User: The target is CutA1 divalent ion tolerance protein from Kribbella: MARVKVEICVPDNHVAAILTALESAGAGQIGRYDRVTSFWQTGGTWRPMPGAEPFDGEIGTLMQGTEMRVESECEMSAVPQVLKAVRAAHPYEEPIIRFIPLYQPTDVEP

The starting antibody Fv, numbered sequentially along each chain: VH: QVQLQQWGAGLLKPSETLSLTCGVYGESLSRYDWSWVRQPPGKRLEWIGEIVQTQFRLYHPSLKSRVTISLDMSKNQFSLNLTSVTAADTAVYFCARVRMGPDAKFDPWGQGTLVTVSS VL: DIQMTQSPSFVSASVGDRVTITCRASQGIYRLLAWYQQKPGKAPKLVIYAASNLQSGVPSRFSGSGSGTEFTLTISSLQPEDFATYYCQHLGAYTSFGQGTKLEIK

Advisor: All structures and outcomes here are computed predictions, with no binding measured.

User: VH Pro102, in CDR-H3, rests against target Pro91. What does VH P102G do?

Advisor: It is predicted to improve binding and becomes the reference, the design that further substitutions build on. The glycine forms a backbone hydrogen bond with target His90, plausibly because it has the flexibility and amide hydrogen that proline lacks. VH Arg31 also gains salt bridges to target Glu53 and Glu93.

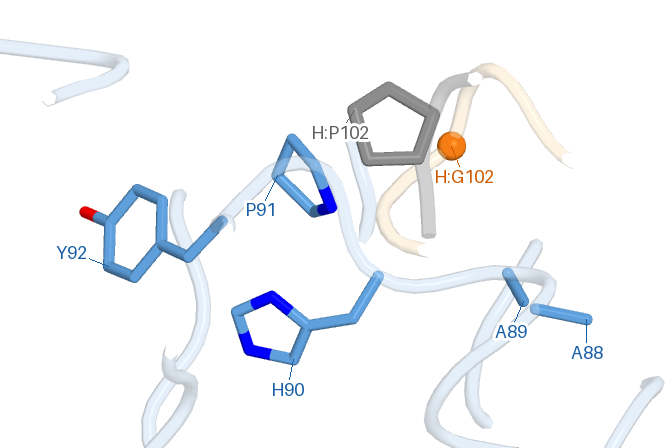
VH P102G near target His90 and Pro91, with the old side chain gray, the new orange and target residues blue. Dashes in these pictures mark polar contacts in a single prediction; the description keeps to bonds found in a majority of the models.

User: VH Val52 touches target Leu83 and Lys84, while VH Met100 spans target Lys84, Arg87 and Ala88. What about VH V52L + M100T?

Advisor: The pair is inferior by the score. Leucine keeps both partners, but threonine retains only target Arg87. Losing methionine's reach may be the cost, though neither substitution is isolated.

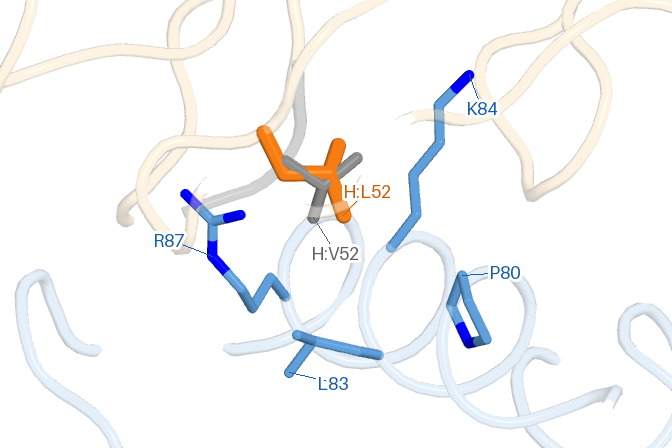
VH V52L beside target Pro80, Leu83, Lys84 and Arg87.

User: And VH R31L + F56R? The arginine has its two salt bridges, and the CDR-H2 phenylalanine covers target Val79, Pro80 and Leu83.

Advisor: This step is predicted to be very harmful, and no reliable complex emerges. Placing charge on a hydrophobic patch could be responsible, as could removing the salt bridges.

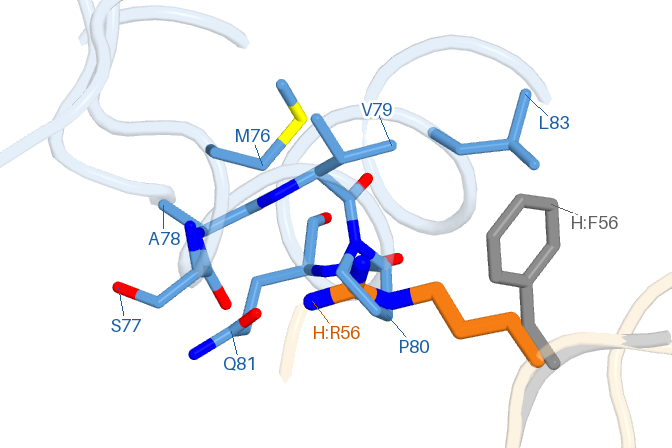
VH F56R, overlaid on the reference pose, near target Val79, Pro80 and Leu83.

User: What if VH R31K + M100E replaces that same arginine and the methionine lying across target Lys84, Arg87 and Ala88?

Advisor: That is predicted to impair binding. Glutamate forms a salt bridge with target Lys84, but VH Lys31 finds no stable partner, and VL Ala93 loses its backbone hydrogen bond to target Lys84. The new charge pair apparently cannot offset the losses.

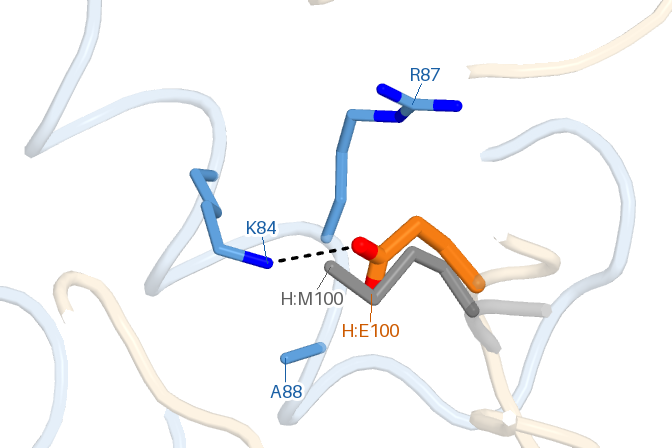
VH M100E with target Lys84, Arg87 and Ala88.

User: VH Asp33 forms a salt bridge with target Arg87, and VH Gln53 touches target Leu83 and Arg87. How does VH D33R + Q53N fare?

Advisor: By the score it is far inferior, with no dependable placement. Repulsion between the new arginine and target Arg87 is a likely cause, although the shorter asparagine may contribute.

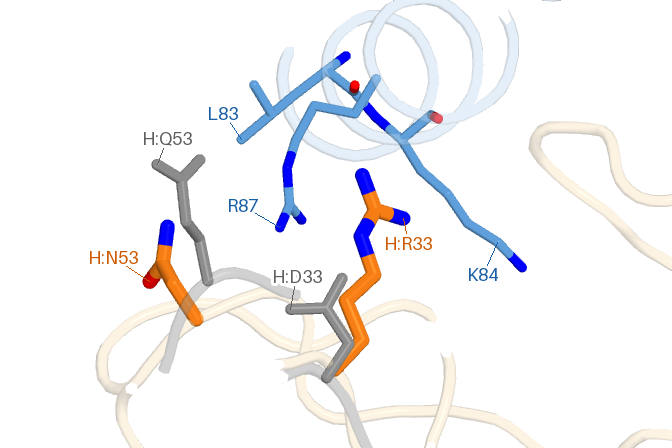
VH D33R + Q53N, overlaid on the reference pose, near target Leu83, Lys84 and Arg87.

User: In CDR-H2, VH Leu58 contacts target Gln81 and Lys84. What happens with VH L58V?

Advisor: It is superior by the score and joins the reference. Valine keeps both contacts and adds target Pro80. Framework VH Trp47 now meets target Lys84, and VL Ala93 meets target Ala25, although VH Met100 and VL Ala93 let go of that lysine. The smaller side chain may let the surfaces settle together.

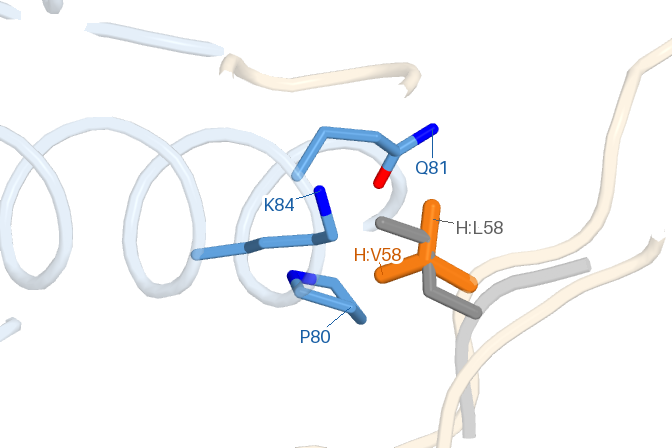
VH L58V beside target Pro80, Gln81 and Lys84.

User: VH Gly101 shares a backbone hydrogen bond with target Arg87. What about VH G101R?

Advisor: The substitution is predicted to be harmful. Arginine lies against target Glu93, but the bond to target Arg87 disappears. Despite gains nearby, the loop may need a shape that glycine adopts more easily.

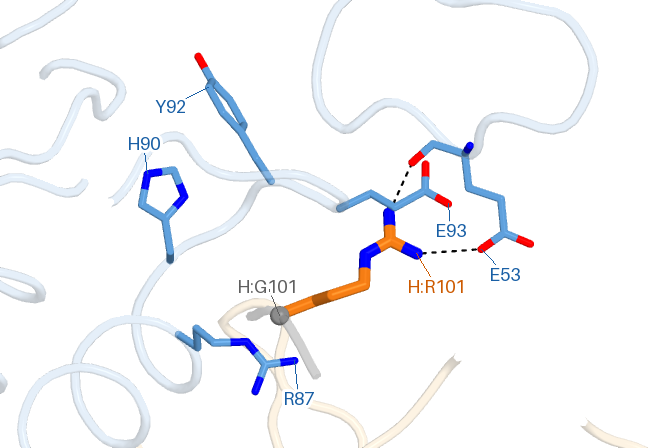
VH G101R near target Arg87, His90 and Glu93.

User: VH Phe56 now covers target Pro80 and Leu83, and VL Thr95 hydrogen-bonds to target Lys84. What comes of VH F56T + VL T95R?

Advisor: Predicted binding is severely impaired, and the pose becomes uncertain. Threonine offers much less hydrophobic surface, while arginine brings positive charge toward a lysine. Either could explain the result.

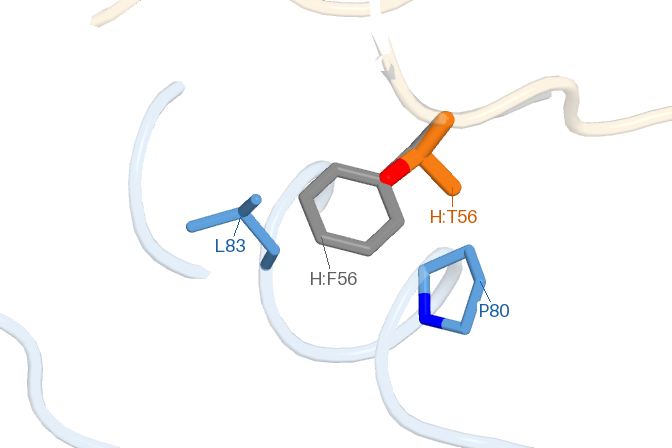
VH F56T, overlaid on the reference pose, near target Pro80 and Leu83.

User: VH Val58 sits against target Pro80, Gln81 and Lys84. How does VH V58Y compare?

Advisor: It is far inferior by the score, without a trustworthy docking arrangement. With valine ahead of leucine and tyrosine well behind, space here is probably limited.

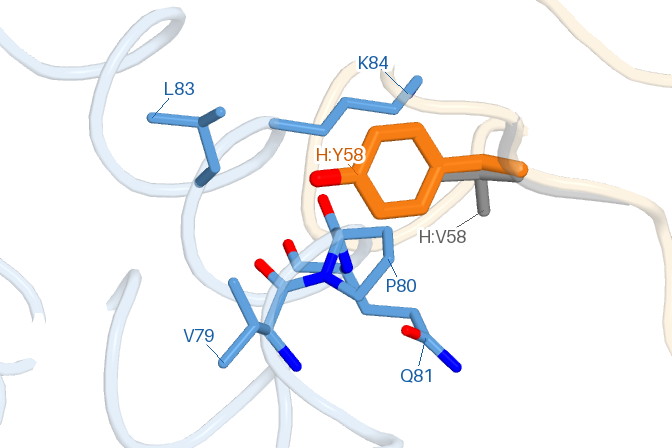
VH V58Y, overlaid on the reference pose, near target Pro80, Gln81 and Lys84.

User: In the current reference, VH Arg31 of CDR-H1 pairs only with target Glu93. What does VH R31H do?

Advisor: It is predicted to be harmless, but offers no gain and is not kept. Histidine makes no lasting target contact, suggesting that the salt bridge contributes little.

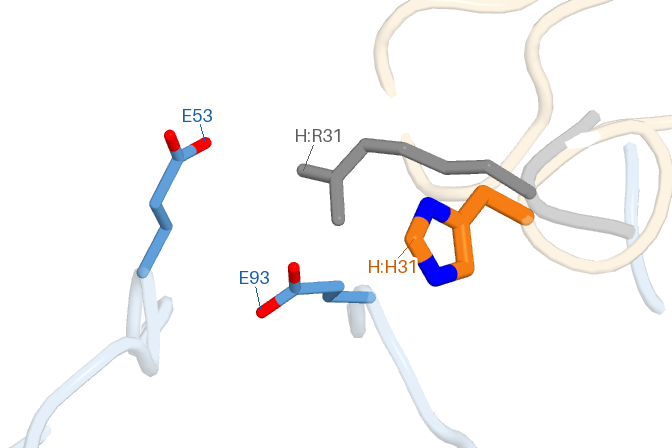
VH R31H with target Glu53 and Glu93.

User: And VH R31N, replacing the same salt-bridging arginine?

Advisor: The score is about level, so arginine stays. Asparagine also lacks a steady partner. Perhaps water competes well enough for these charges to make their pairing dispensable.

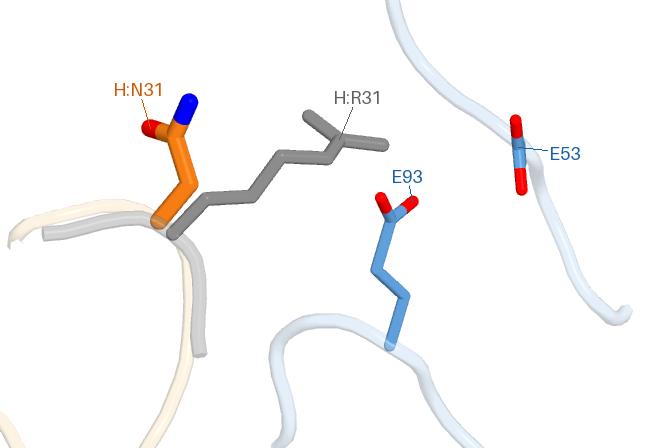
VH R31N with target Glu53 and Glu93.

User: VL Gly28, in CDR-L1, only grazes target Thr20. What about VL G28S?

Advisor: Predicted binding hardly changes, and the reference stands. Serine's contact is just as marginal, probably because the position lies at the rim of the interface.

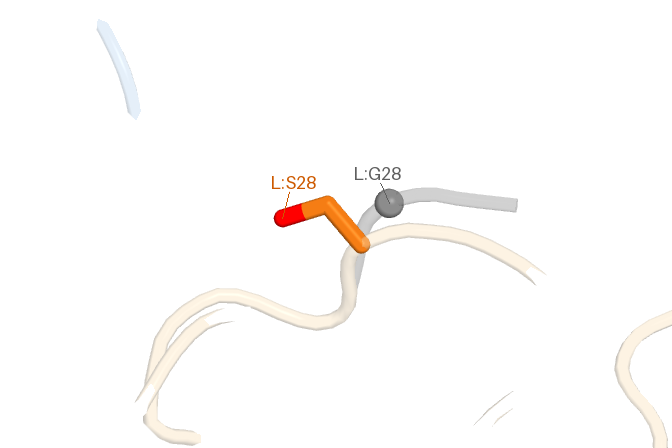
VL G28S, with no target residue close enough to draw.

User: VH Ala104, in CDR-H3, touches target Ala88. How does VH A104P do?

Advisor: This step is predicted to be harmless, and is not carried forward. Proline keeps the contact. Target Lys84 regains VH Met100 and VL Ala93 as partners but loses VH Trp47, shifts that may cancel.

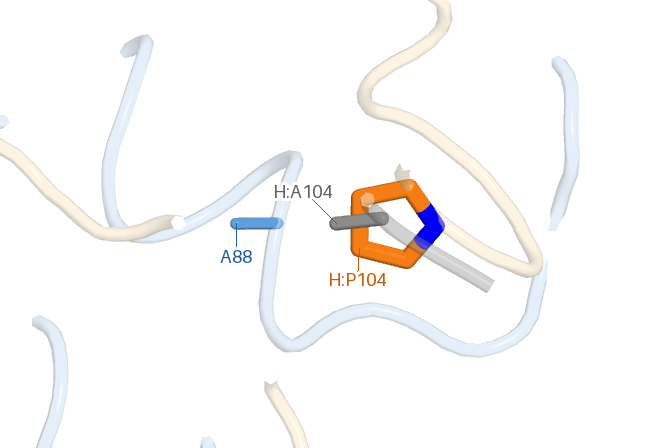
VH A104P beside target Ala88.

User: VL Tyr94, in CDR-L3, leans on target Gln81 and hydrogen-bonds to it. What does VL Y94F change?

Advisor: It is neither superior nor inferior by the score, so tyrosine remains. Phenylalanine preserves the packing without the hydrogen bond, implying that the hydroxyl adds little.

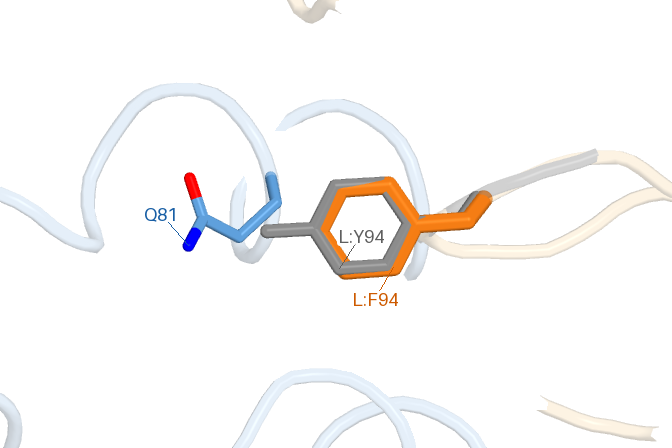
VL Y94F beside target Gln81.

User: What about VL T95D, where threonine hydrogen-bonds to target Lys84?

Advisor: It is predicted to be helpful and enters the reference. The hydrogen bond becomes a salt bridge. Target Lys84 already pairs with VH Glu50, and a second carboxylate likely complements its charge better than a hydroxyl does.

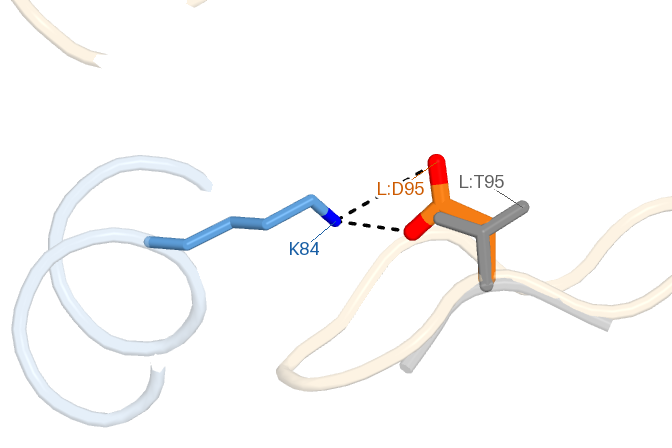
VL T95D beside target Lys84.

User: VH Asp103 has no consistent target contact, and VL Tyr30 touches target Ala17. What follows from VH D103R + VL Y30H?

Advisor: The pair is predicted to improve binding and becomes the reference. Histidine fits against target Ala16, Ala17 and Thr20, and hydrogen-bonds to that threonine. VH Arg103 remains unengaged, and VH Ala104 loses target Ala88. The compact polar ring is the more visible explanation, but the charge reversal could also matter, so neither earns sole credit.

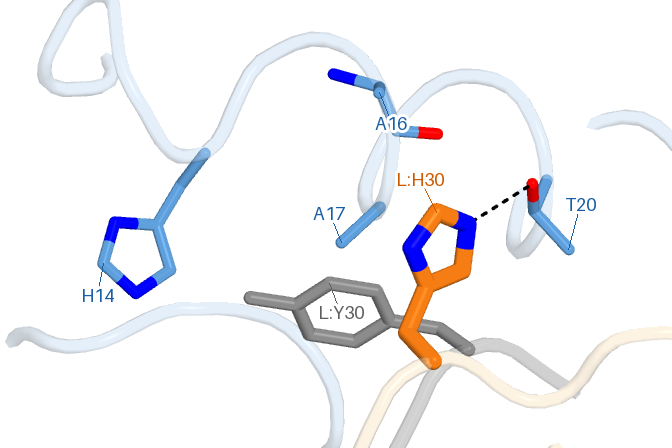
VL Y30H near target His14, Ala16, Ala17 and Thr20.

User: Which design leads overall, and what does this target want?

Advisor: The best carries VH L58V + P102G + D103R and VL Y30H + T95D. It is far superior to the start by the score, with a confidently predicted interface.

Its sequence: VH: QVQLQQWGAGLLKPSETLSLTCGVYGESLSRYDWSWVRQPPGKRLEWIGEIVQTQFRVYHPSLKSRVTISLDMSKNQFSLNLTSVTAADTAVYFCARVRMGGRAKFDPWGQGTLVTVSS VL: DIQMTQSPSFVSASVGDRVTITCRASQGIHRLLAWYQQKPGKAPKLVIYAASNLQSGVPSRFSGSGSGTEFTLTISSLQPEDFATYYCQHLGAYDSFGQGTKLEIK

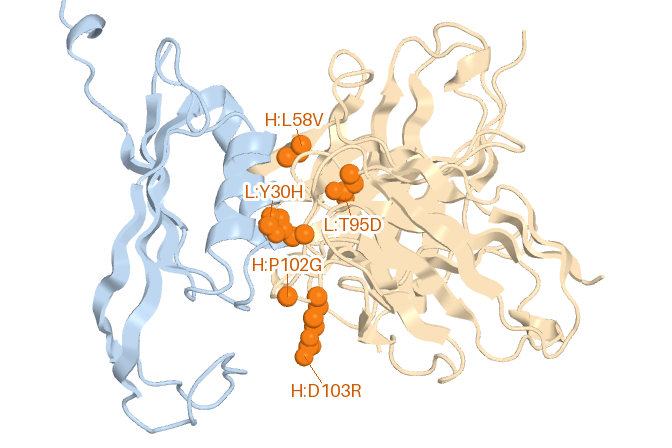
The final complex, with the target pale blue, the binder pale orange and side chains changed from the start as orange spheres.

The predictions favor well-placed acids facing the target's basic helix residues: VH Glu50 and VL Asp95 at Lys84, and VH Asp33 at Arg87. Hydrophobic side chains surround these pairs, with VH Phe56 over target Val79, Pro80 and Leu83, VH Val52 beside it, and VH Met100 and VL Leu32 on target Ala88. Of these, only VL Asp95 is supported by a single substitution; the others rest on modelled contacts or paired changes.

They also favor compact valine at VH 58, glycines at VH 101 and 102, and possibly histidine at VL 30 facing target Thr20. VH 31 and 104 and VL 28 and 94 tolerate the single substitutions tried. The predictions argue against bulk at VH 58 and arginine at VH 101 and, less certainly, against arginine at VH 33 or VL 95 and polar replacements for VH Phe56 or Met100.